# Nanobody substitutions against a Pedobacter RelE/ParE toxin

The surface this nanobody covers is a helical face and an adjoining strand in the N-terminal half of a type II toxin-antitoxin system RelE/ParE family toxin from Pedobacter. All structures and verdicts here come from computed predictions, not measurements.

Target sequence: MPLTIVWTETAKETYIYVLDYLDEFWGKKHVNNFIKKTDKVFKLVASNPQMFHNIYENDSVRKGLLHKNCAFLYRISEENIELLAFWDTRQEPFL

Starting nanobody: QVQLQESGGGLVQAGGSLRLSCAASGRTSSIKAMGWFRQAPGKEREFVAAINWSDGSTYDADSVKGRFAISRDNAKNTVYLQMNSLKPEDTAVYYCAAISNSYLPLSTYFYEYWGQGTQVTVSS

Backbone model:
């Protein structure tokens, strides 16, 4: 029974930021492939919320990988997978 | 602002075809991509297809690949969804959507403008 994917404002902003970087350095075809991969990963996580390890013990927040160089955070709740942020793992997360 | 108006929905027998249209009006110069979503009763609205306005590149959902084709008419600010080999599972309200950036995101949360929807019913 897959959970529902929900986007936070920060997740939308950081996702677009990643897409902008990919477009600038690799072009629109690479961006489109990344978007397709993102969709597949979200479907897997919605069906298998615990497929990635939690970051801290006793926390519902987990770090997933979309690409060897792109990570994302999500929170598991009773009904939802809440997407929190995306970033390039070669750059430190923004605070 | 941008207004979107769908047309072309209706009742069709399985195996048949329909062509949906979505005309954009208003400040259409801000539109960079358009797409189609659908919602069956009791289900979430799901992505069907999208097209980039500048280069014409498209992306189709796996569930409709090979059967549906999105296209556009630059002169009329209109996108089309050609639906072939229709199945009862394609029965839904089809929504046109538009976004002011040139990416083709699959989530409804990224699309800024929406039409009112057009019903497509596929009978067995």
């Amino acid at each position: 029974m897959p959970l529902t994917i929900v986007w936070t404002e920060t997740a939308k902003e950081t996702y677009i930021y990643v897409l902008d970087y990919l477009d600038e350095f690799w072009g629109k075809k690479h961006v489109n492939n990344f978007i397709k991969k993102t969709d597949k990963v979200f479907k897997l996580v919605a069906s298998n919320p615990q497929m990635f390890h939690n970051i801290y013990e006793n926390d519902s927040v987990r770090k997933g990988l979309l690409h060897k160089n792109c990570a994302f955070l999500y929170r598991i709740s009773e009904e939802n997978i809440e997407l929190l942020a995306f970033w390039d793992t070669r750059q430190e997360p923004f605070l | 602002q941008v207004q979107l108006q769908e047309s072309g929905g209706g009742l069709v027998q399985a195996g048949g075809s329909l062509r949906l249209s979505c005309a954009a009006s208003g400040r259409t110069s801000s539109i960079k991509a358009m797409g189609w979503f659908r919602q069956a009763p009791g289900k979430e609205r799901e992505f069907v297809a999208a097209i980039n306005w500048s280069d014409g590149s498209t992306y189709d959902a796996d569930s409709v690949k090979g059967r549906f084709a999105i296209s556009r008419d630059n002169a009329k600010n209109t996108v089309y969804l050609q639906m072939n080999s229709l199945k009862p599972e394609d029965t839904a309200v089809y929504y046109c959507a538009a976004i002011s950036n040139s990416y083709l995101p699959l989530s409804t949360y990224f699309y800024e403008y929406w039409g009112q929807g057009t019903q497509v019913t596929v009978s067995s």

Residues are numbered sequentially along each chain, without an antibody numbering scheme. Each candidate carries one substitution in the template, the best design so far, and replaces it only by ranking higher. The first template is the starting nanobody, which has no reliably predicted pose.

## P105->F

Q: Binder P105, in CDR3, has no contacts that can be assigned. Might the P105->F variant be expected to bind the target more poorly?

A: Yes, poorer binding is expected. The pose remains uncertain, so no contact explains the decline.

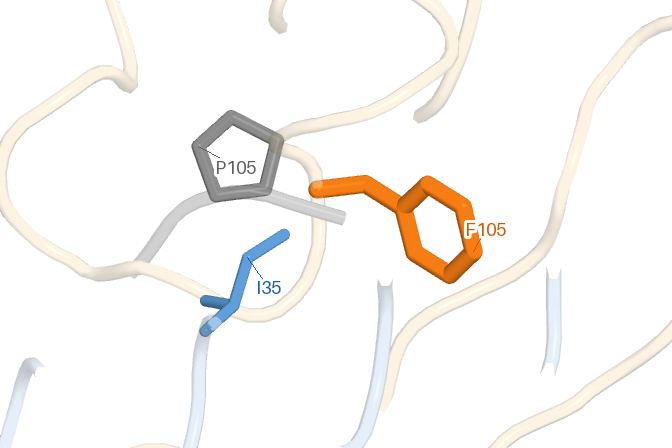
P105->F near target I35, with the old side chain gray, the new one orange and target residues blue. Each close-up shows one of several predicted models, with close polar atoms joined by dashes; some don't hold up in repeat predictions, and the text doesn't count them.

## Y103->D

Q: Binder Y103, also in CDR3, has no established partners yet. Is Y103->D an upgrade?

A: No, a predicted downgrade. An aromatic ring gives way to a small acid, but with neither design reliably placed, the cause is unclear.

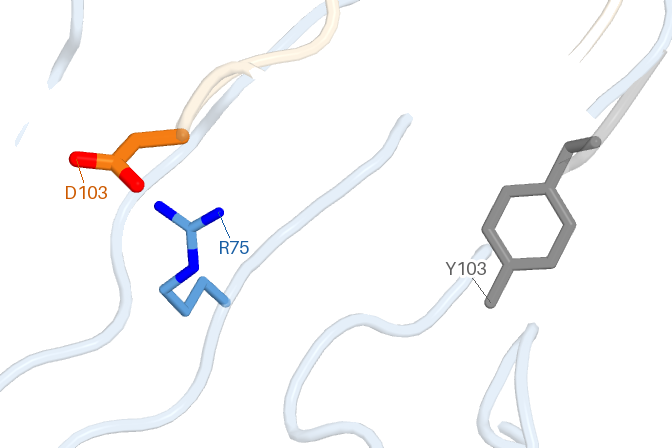
Y103->D near target R75, with the old binder laid onto the new pose.

## S107->D

Q: The contacts of binder S107, in CDR3, are likewise unknown. How would S107->D change the interaction with the target?

A: It is predicted to strengthen it, and this candidate becomes the template. A credible pose emerges, with D107 grazing target W7. So light a contact hardly explains the gain; aspartate may also help set the loop's shape.

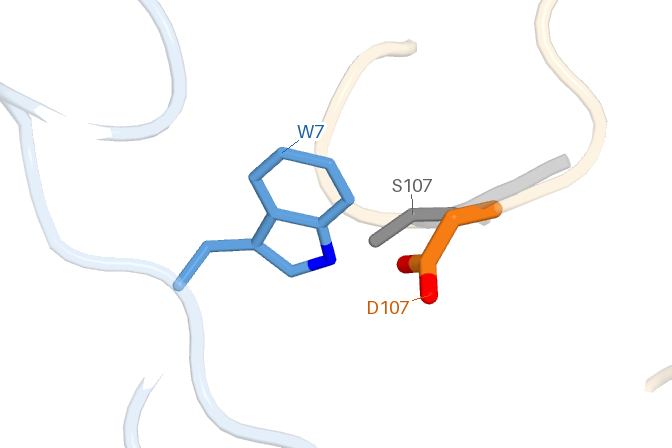
S107->D beside target W7.

## L106->F

Q: Binder L106, in CDR3, rests against target I35 and D39. Would L106->F help or hurt the interaction?

A: Hurt, and badly, in the prediction. The nanobody no longer settles into a dependable pose. A rigid ring is probably too bulky for this spot against the helix.

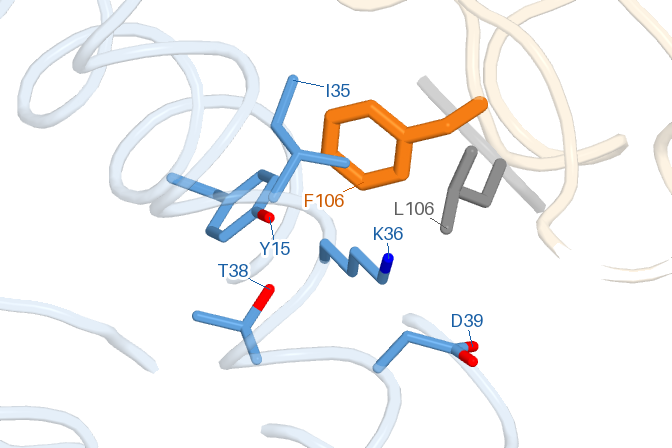
L106->F laid onto the earlier pose, with target Y15, I35, K36, T38 and D39.

## P105->I

Q: In this template, binder P105 just brushes target I35. Might the P105->I variant be expected to bind more poorly?

A: No; predicted binding is similar, and the template stays. I105 makes no consistent contact, and the pose shifts. Binder L104 now meets target Y15, L19 and I35. Meanwhile, target K36 loses its packing with binder Y59 and its salt bridge with binder D62, and binder Y103 loses a hydrogen bond to the backbone of target D20. These changes may roughly cancel.

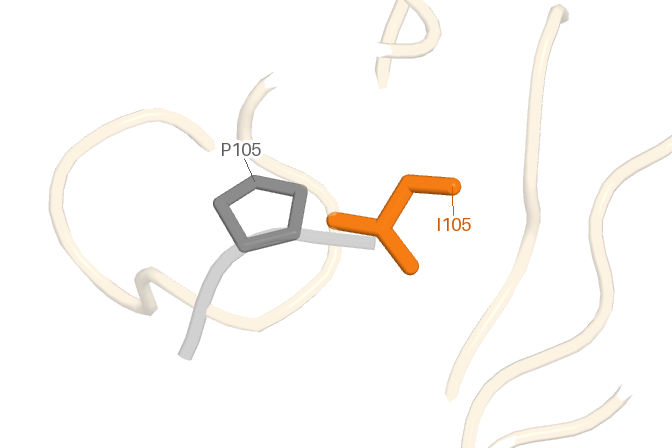
P105->I, with the old binder laid onto the new pose and no target residue close enough to draw.

## D55->A

Q: Binder D55, in CDR2, lightly contacts target K28. Is D55->A an upgrade?

A: No, a computed downgrade, and the pose becomes uncertain. Even without a salt bridge, the acid may offer a useful attraction to the lysine that alanine cannot supply.

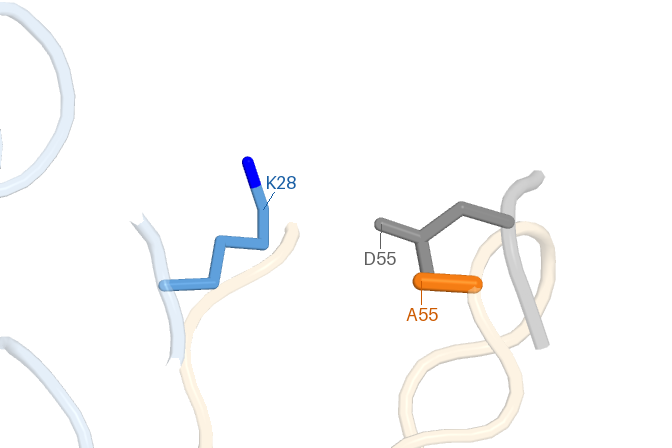
D55->A near target K28.

## Y103->D, revisited

Q: Binder Y103 now lies against target I16, L19, D20, D23, K28 and V31, hydrogen bonding to D20 through both that residue's side chain and its backbone. How would Y103->D change the interaction here?

A: It is predicted to weaken it greatly, leaving no trustworthy pose. Aspartate probably cannot cover the hydrophobic surface that the ring does, and it would bring negative charge close to target D20 and D23.

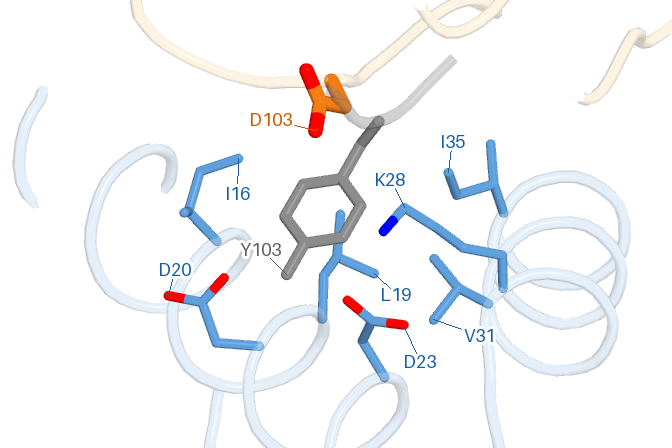
Y103->D laid onto the earlier pose, with target I16, L19, D20, D23, K28, V31 and I35.

## S102->L

Q: Binder S102, in CDR3, makes glancing contact with target K28. Would S102->L help or hurt?

A: Hurt, according to the prediction, and the binder's placement becomes doubtful. A larger, nonpolar side chain may fit poorly in these charged surroundings.

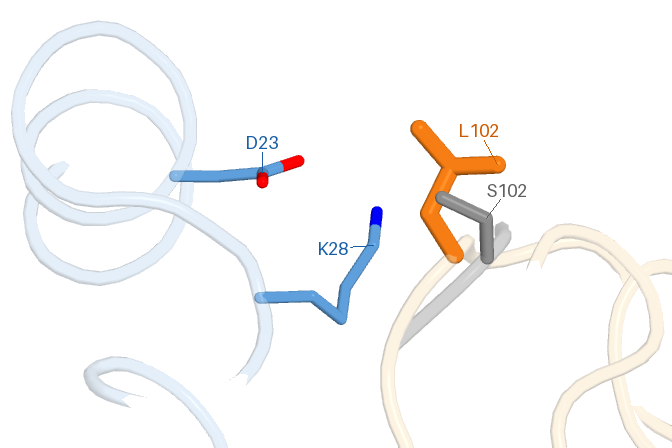
S102->L near target D23 and K28.

## D107->E

Q: Binder D107 sits at the edge of target W7. Might the D107->E variant be expected to bind more poorly?

A: Yes, poorer binding is expected, with no reliable pose. Glutamate keeps the charge but adds a methylene group, so the acid's position seems to matter as well as its presence.

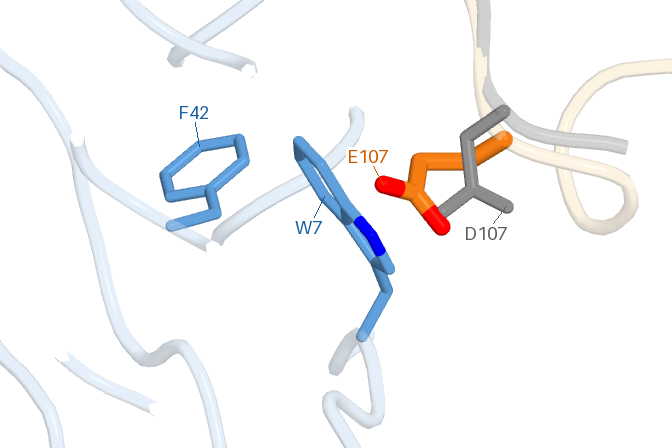
D107->E near target W7 and F42.

## Y109->L

Q: Binder Y109, in CDR3, leans on target W7 and K12 and hydrogen bonds to target E9. Is Y109->L an upgrade?

A: No, a predicted downgrade, and the pose loses definition. Leucine has neither the flat ring nor the hydroxyl, and this candidate alone cannot show which matters.

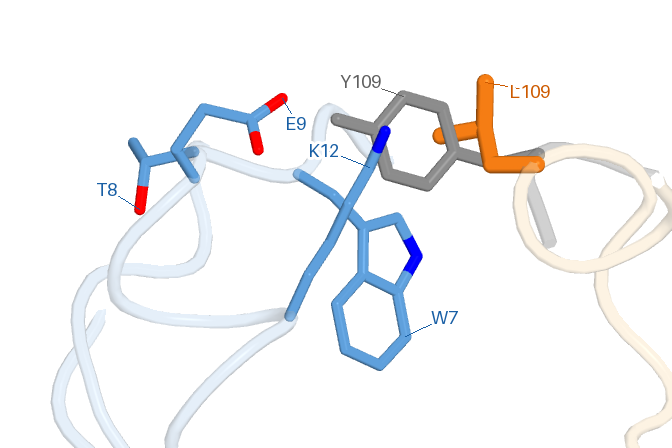
Y109->L beside target W7, T8, E9 and K12.

## F110->V

Q: Binder F110, in CDR3, nestles among target W7, K12, Y15 and I16. How would F110->V change the interaction?

A: It is expected to weaken it sharply. No convincing pose remains. Valine is hydrophobic too, but probably too short to span a patch formed by two aromatic rings, an isoleucine and a lysine's carbon chain.

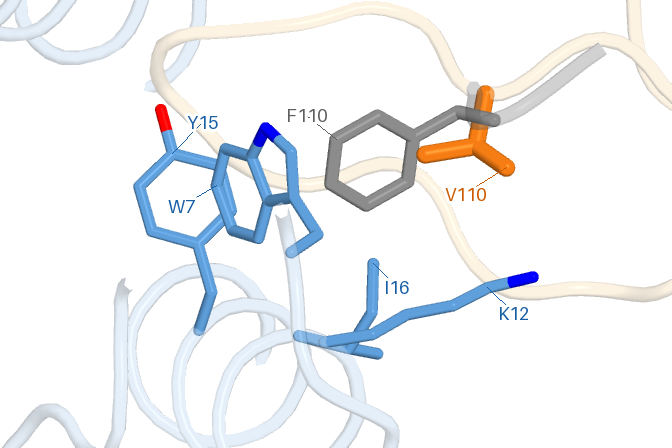
F110->V laid onto the earlier pose, with target W7, K12, Y15 and I16.

## N101->L

Q: Binder N101, in CDR3, only skims target I16. Would N101->L help or hurt?

A: Help, by a large predicted margin, and this candidate becomes the template. L101 sits firmly against I16. Replacing a polar amide with a hydrocarbon of similar size likely gives the isoleucine a better partner, with less cost for shedding water.

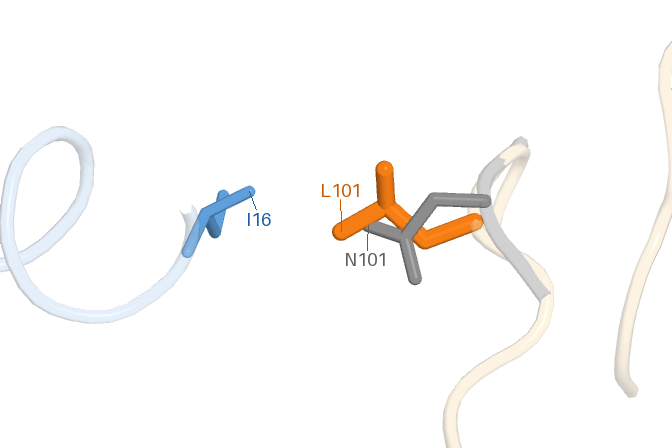
N101->L beside target I16.

## L106->S

Q: Binder L106 still lies against target I35 and D39. Might the L106->S variant be expected to bind more poorly?

A: No; it is predicted to bind far better, and it becomes the template. S106 hydrogen bonds to D39. In CDR2, binder S57 gains a hydrogen bond to target N32, while binder Y59 gains packing against I35 and a hydrogen bond to D39. The small polar residue probably suits the acid and makes room for Y59, which also fits the poor result with phenylalanine.

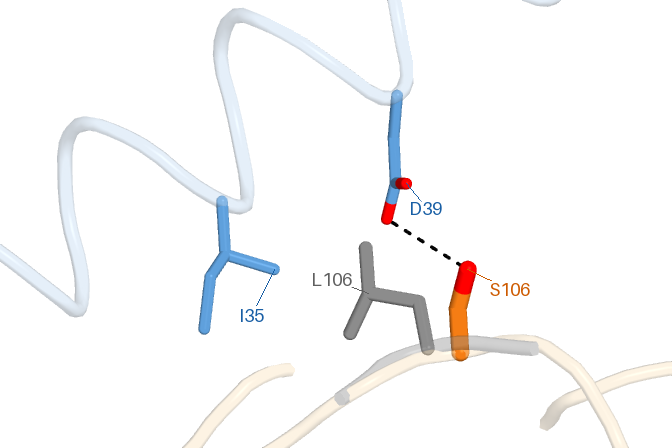
L106->S beside target I35 and D39.

## F110->I

Q: In the new template, binder F110 keeps its contacts with target W7, K12, Y15 and I16. Is F110->I an upgrade?

A: No, a steep predicted downgrade. I110 reaches W7 and Y15 but misses K12 and I16. Farther away, binder S57 loses its bond to target N32, and binder Y59 loses packing against target I35 and D39. An underfilled patch may unsettle the whole interface.

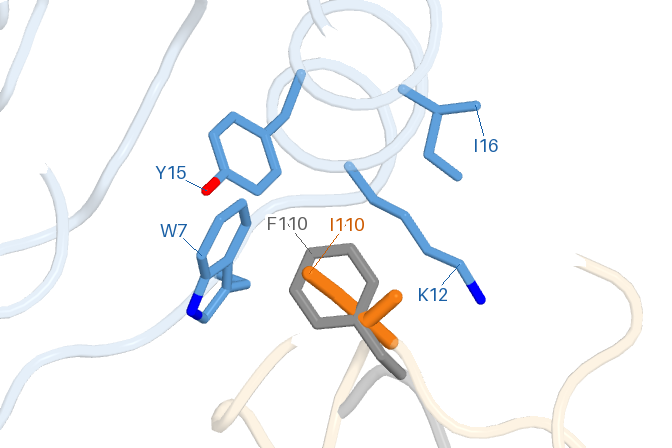
F110->I among target W7, K12, Y15 and I16.

## F110->M

Q: Methionine offers a longer, flexible chain for the same site, where binder F110 meets target W7, K12, Y15 and I16. How would F110->M change the interaction?

A: It is predicted to weaken it severely. M110 retains W7, K12 and Y15 but not I16. Binder S57 again loses its bond to target N32, binder Y59 leaves target I35, and binder Y109 loses a hydrogen bond to the backbone of target E9. Taken with valine and isoleucine, this suggests that the site needs the ring's broad, rigid shape.

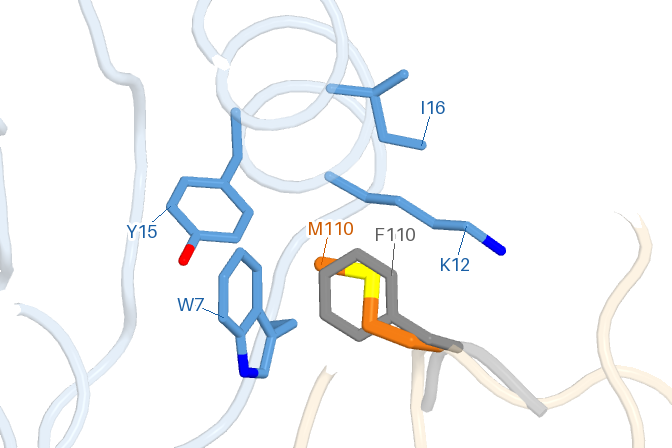
F110->M among target W7, K12, Y15 and I16.

## S102->G

Q: Binder S102 now hydrogen bonds to target K28. Would S102->G help or hurt?

A: Neither, really, in the prediction, so the template keeps serine. G102 bonds to K28 through its backbone. The hydroxyl appears dispensable, and the earlier leucine result suggests that staying small matters more.

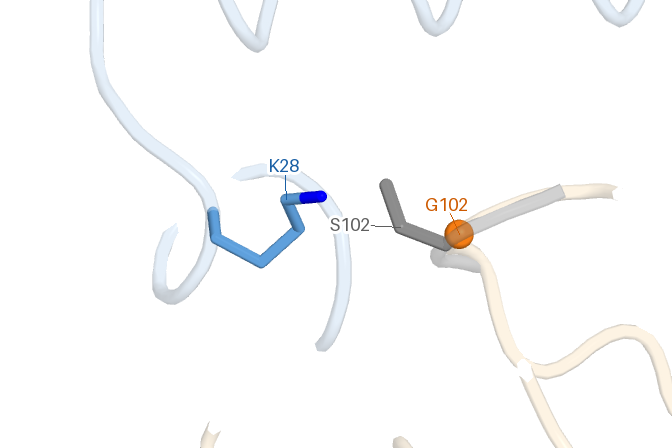
S102->G beside target K28.

## Y109->F

Q: Binder Y109 now contacts target W7, T8 and K12 and hydrogen bonds to the side chain and backbone of target E9. Might the Y109->F variant be expected to bind more poorly?

A: No; computed binding is similar, and tyrosine stays. F109 gives up the hydrogen bonds but lies against W7, T8, E9 and K12. Since leucine fared worse in an earlier template, the ring seems more important than the hydroxyl.

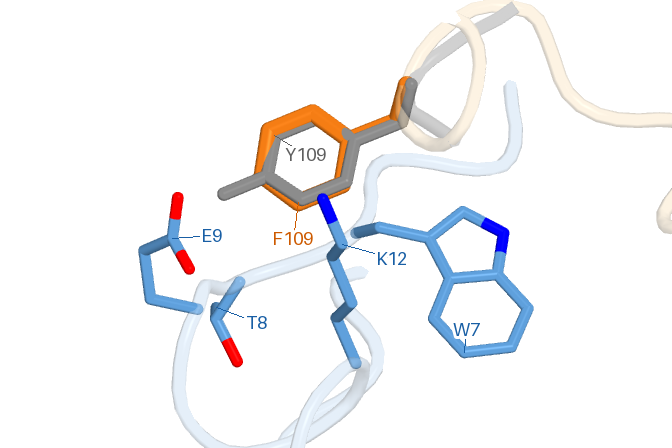
Y109->F beside target W7, T8, E9 and K12.

## Y59->E

Q: Binder Y59, in CDR2, covers target I35, K36 and D39 and hydrogen bonds to D39. Is Y59->E an upgrade?

A: No, a large predicted downgrade. E59 forms a salt bridge with K36 and contacts target N32, as binder L104 now does too, but it abandons I35 and D39. Binder K65 comes near the like-charged K36. Binder S57 and S102 lose their hydrogen bonds to target N32 and K28, respectively, and binder Y109 slips off target T8. The salt bridge apparently cannot repay these losses.

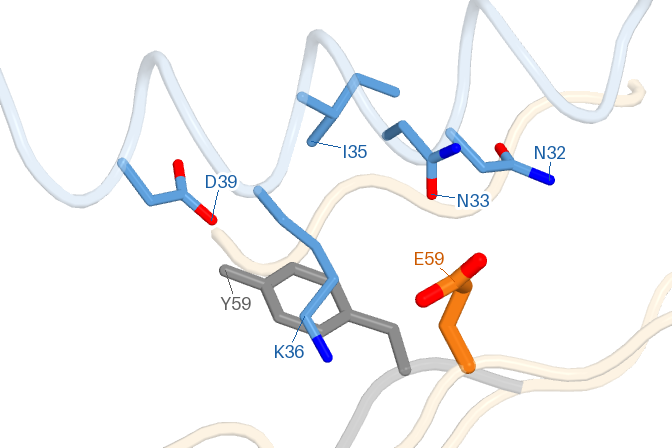
Y59->E with target N32, N33, I35, K36 and D39.

## The resulting design

The best design overall combines S107->D, N101->L and L106->S. It ranks far above the starting nanobody, and its interface is predicted with confidence.

Final sequence: QVQLQESGGGLVQAGGSLRLSCAASGRTSSIKAMGWFRQAPGKEREFVAAINWSDGSTYDADSVKGRFAISRDNAKNTVYLQMNSLKPEDTAVYYCAAISLSYLPSDTYFYEYWGQGTQVTVSS

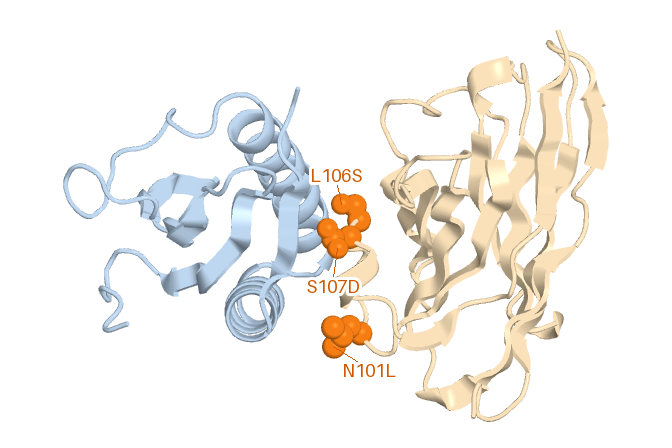
The final complex, with the target pale blue, the binder pale orange and side chains that differ from the start as orange spheres.

## What this target wants from a binder

The predictions favor an interface carried by aromatic side chains. Binder F110 fills the patch at target W7, K12, Y15 and I16, and position 109 needs a ring beside it, either tyrosine or phenylalanine. Binder Y103 spans target L19, D20, D23, K28 and V31, while binder Y59 covers target I35, K36 and D39.

Around these rings, they favor leucine at binder 101 against target I16, aspartate at 107 hydrogen bonding to target W7, and a small polar residue at 106 for target D39. Serine or glycine suits 102, and D55 is worth keeping near target K28. Binder S57 bonds to target N32, though its importance is not tested directly.

The predictions argue against aliphatic replacements at binder 109 and 110, acids at 59 and 103, bulk at 102 and 106, phenylalanine at 105 and a longer acid at 107.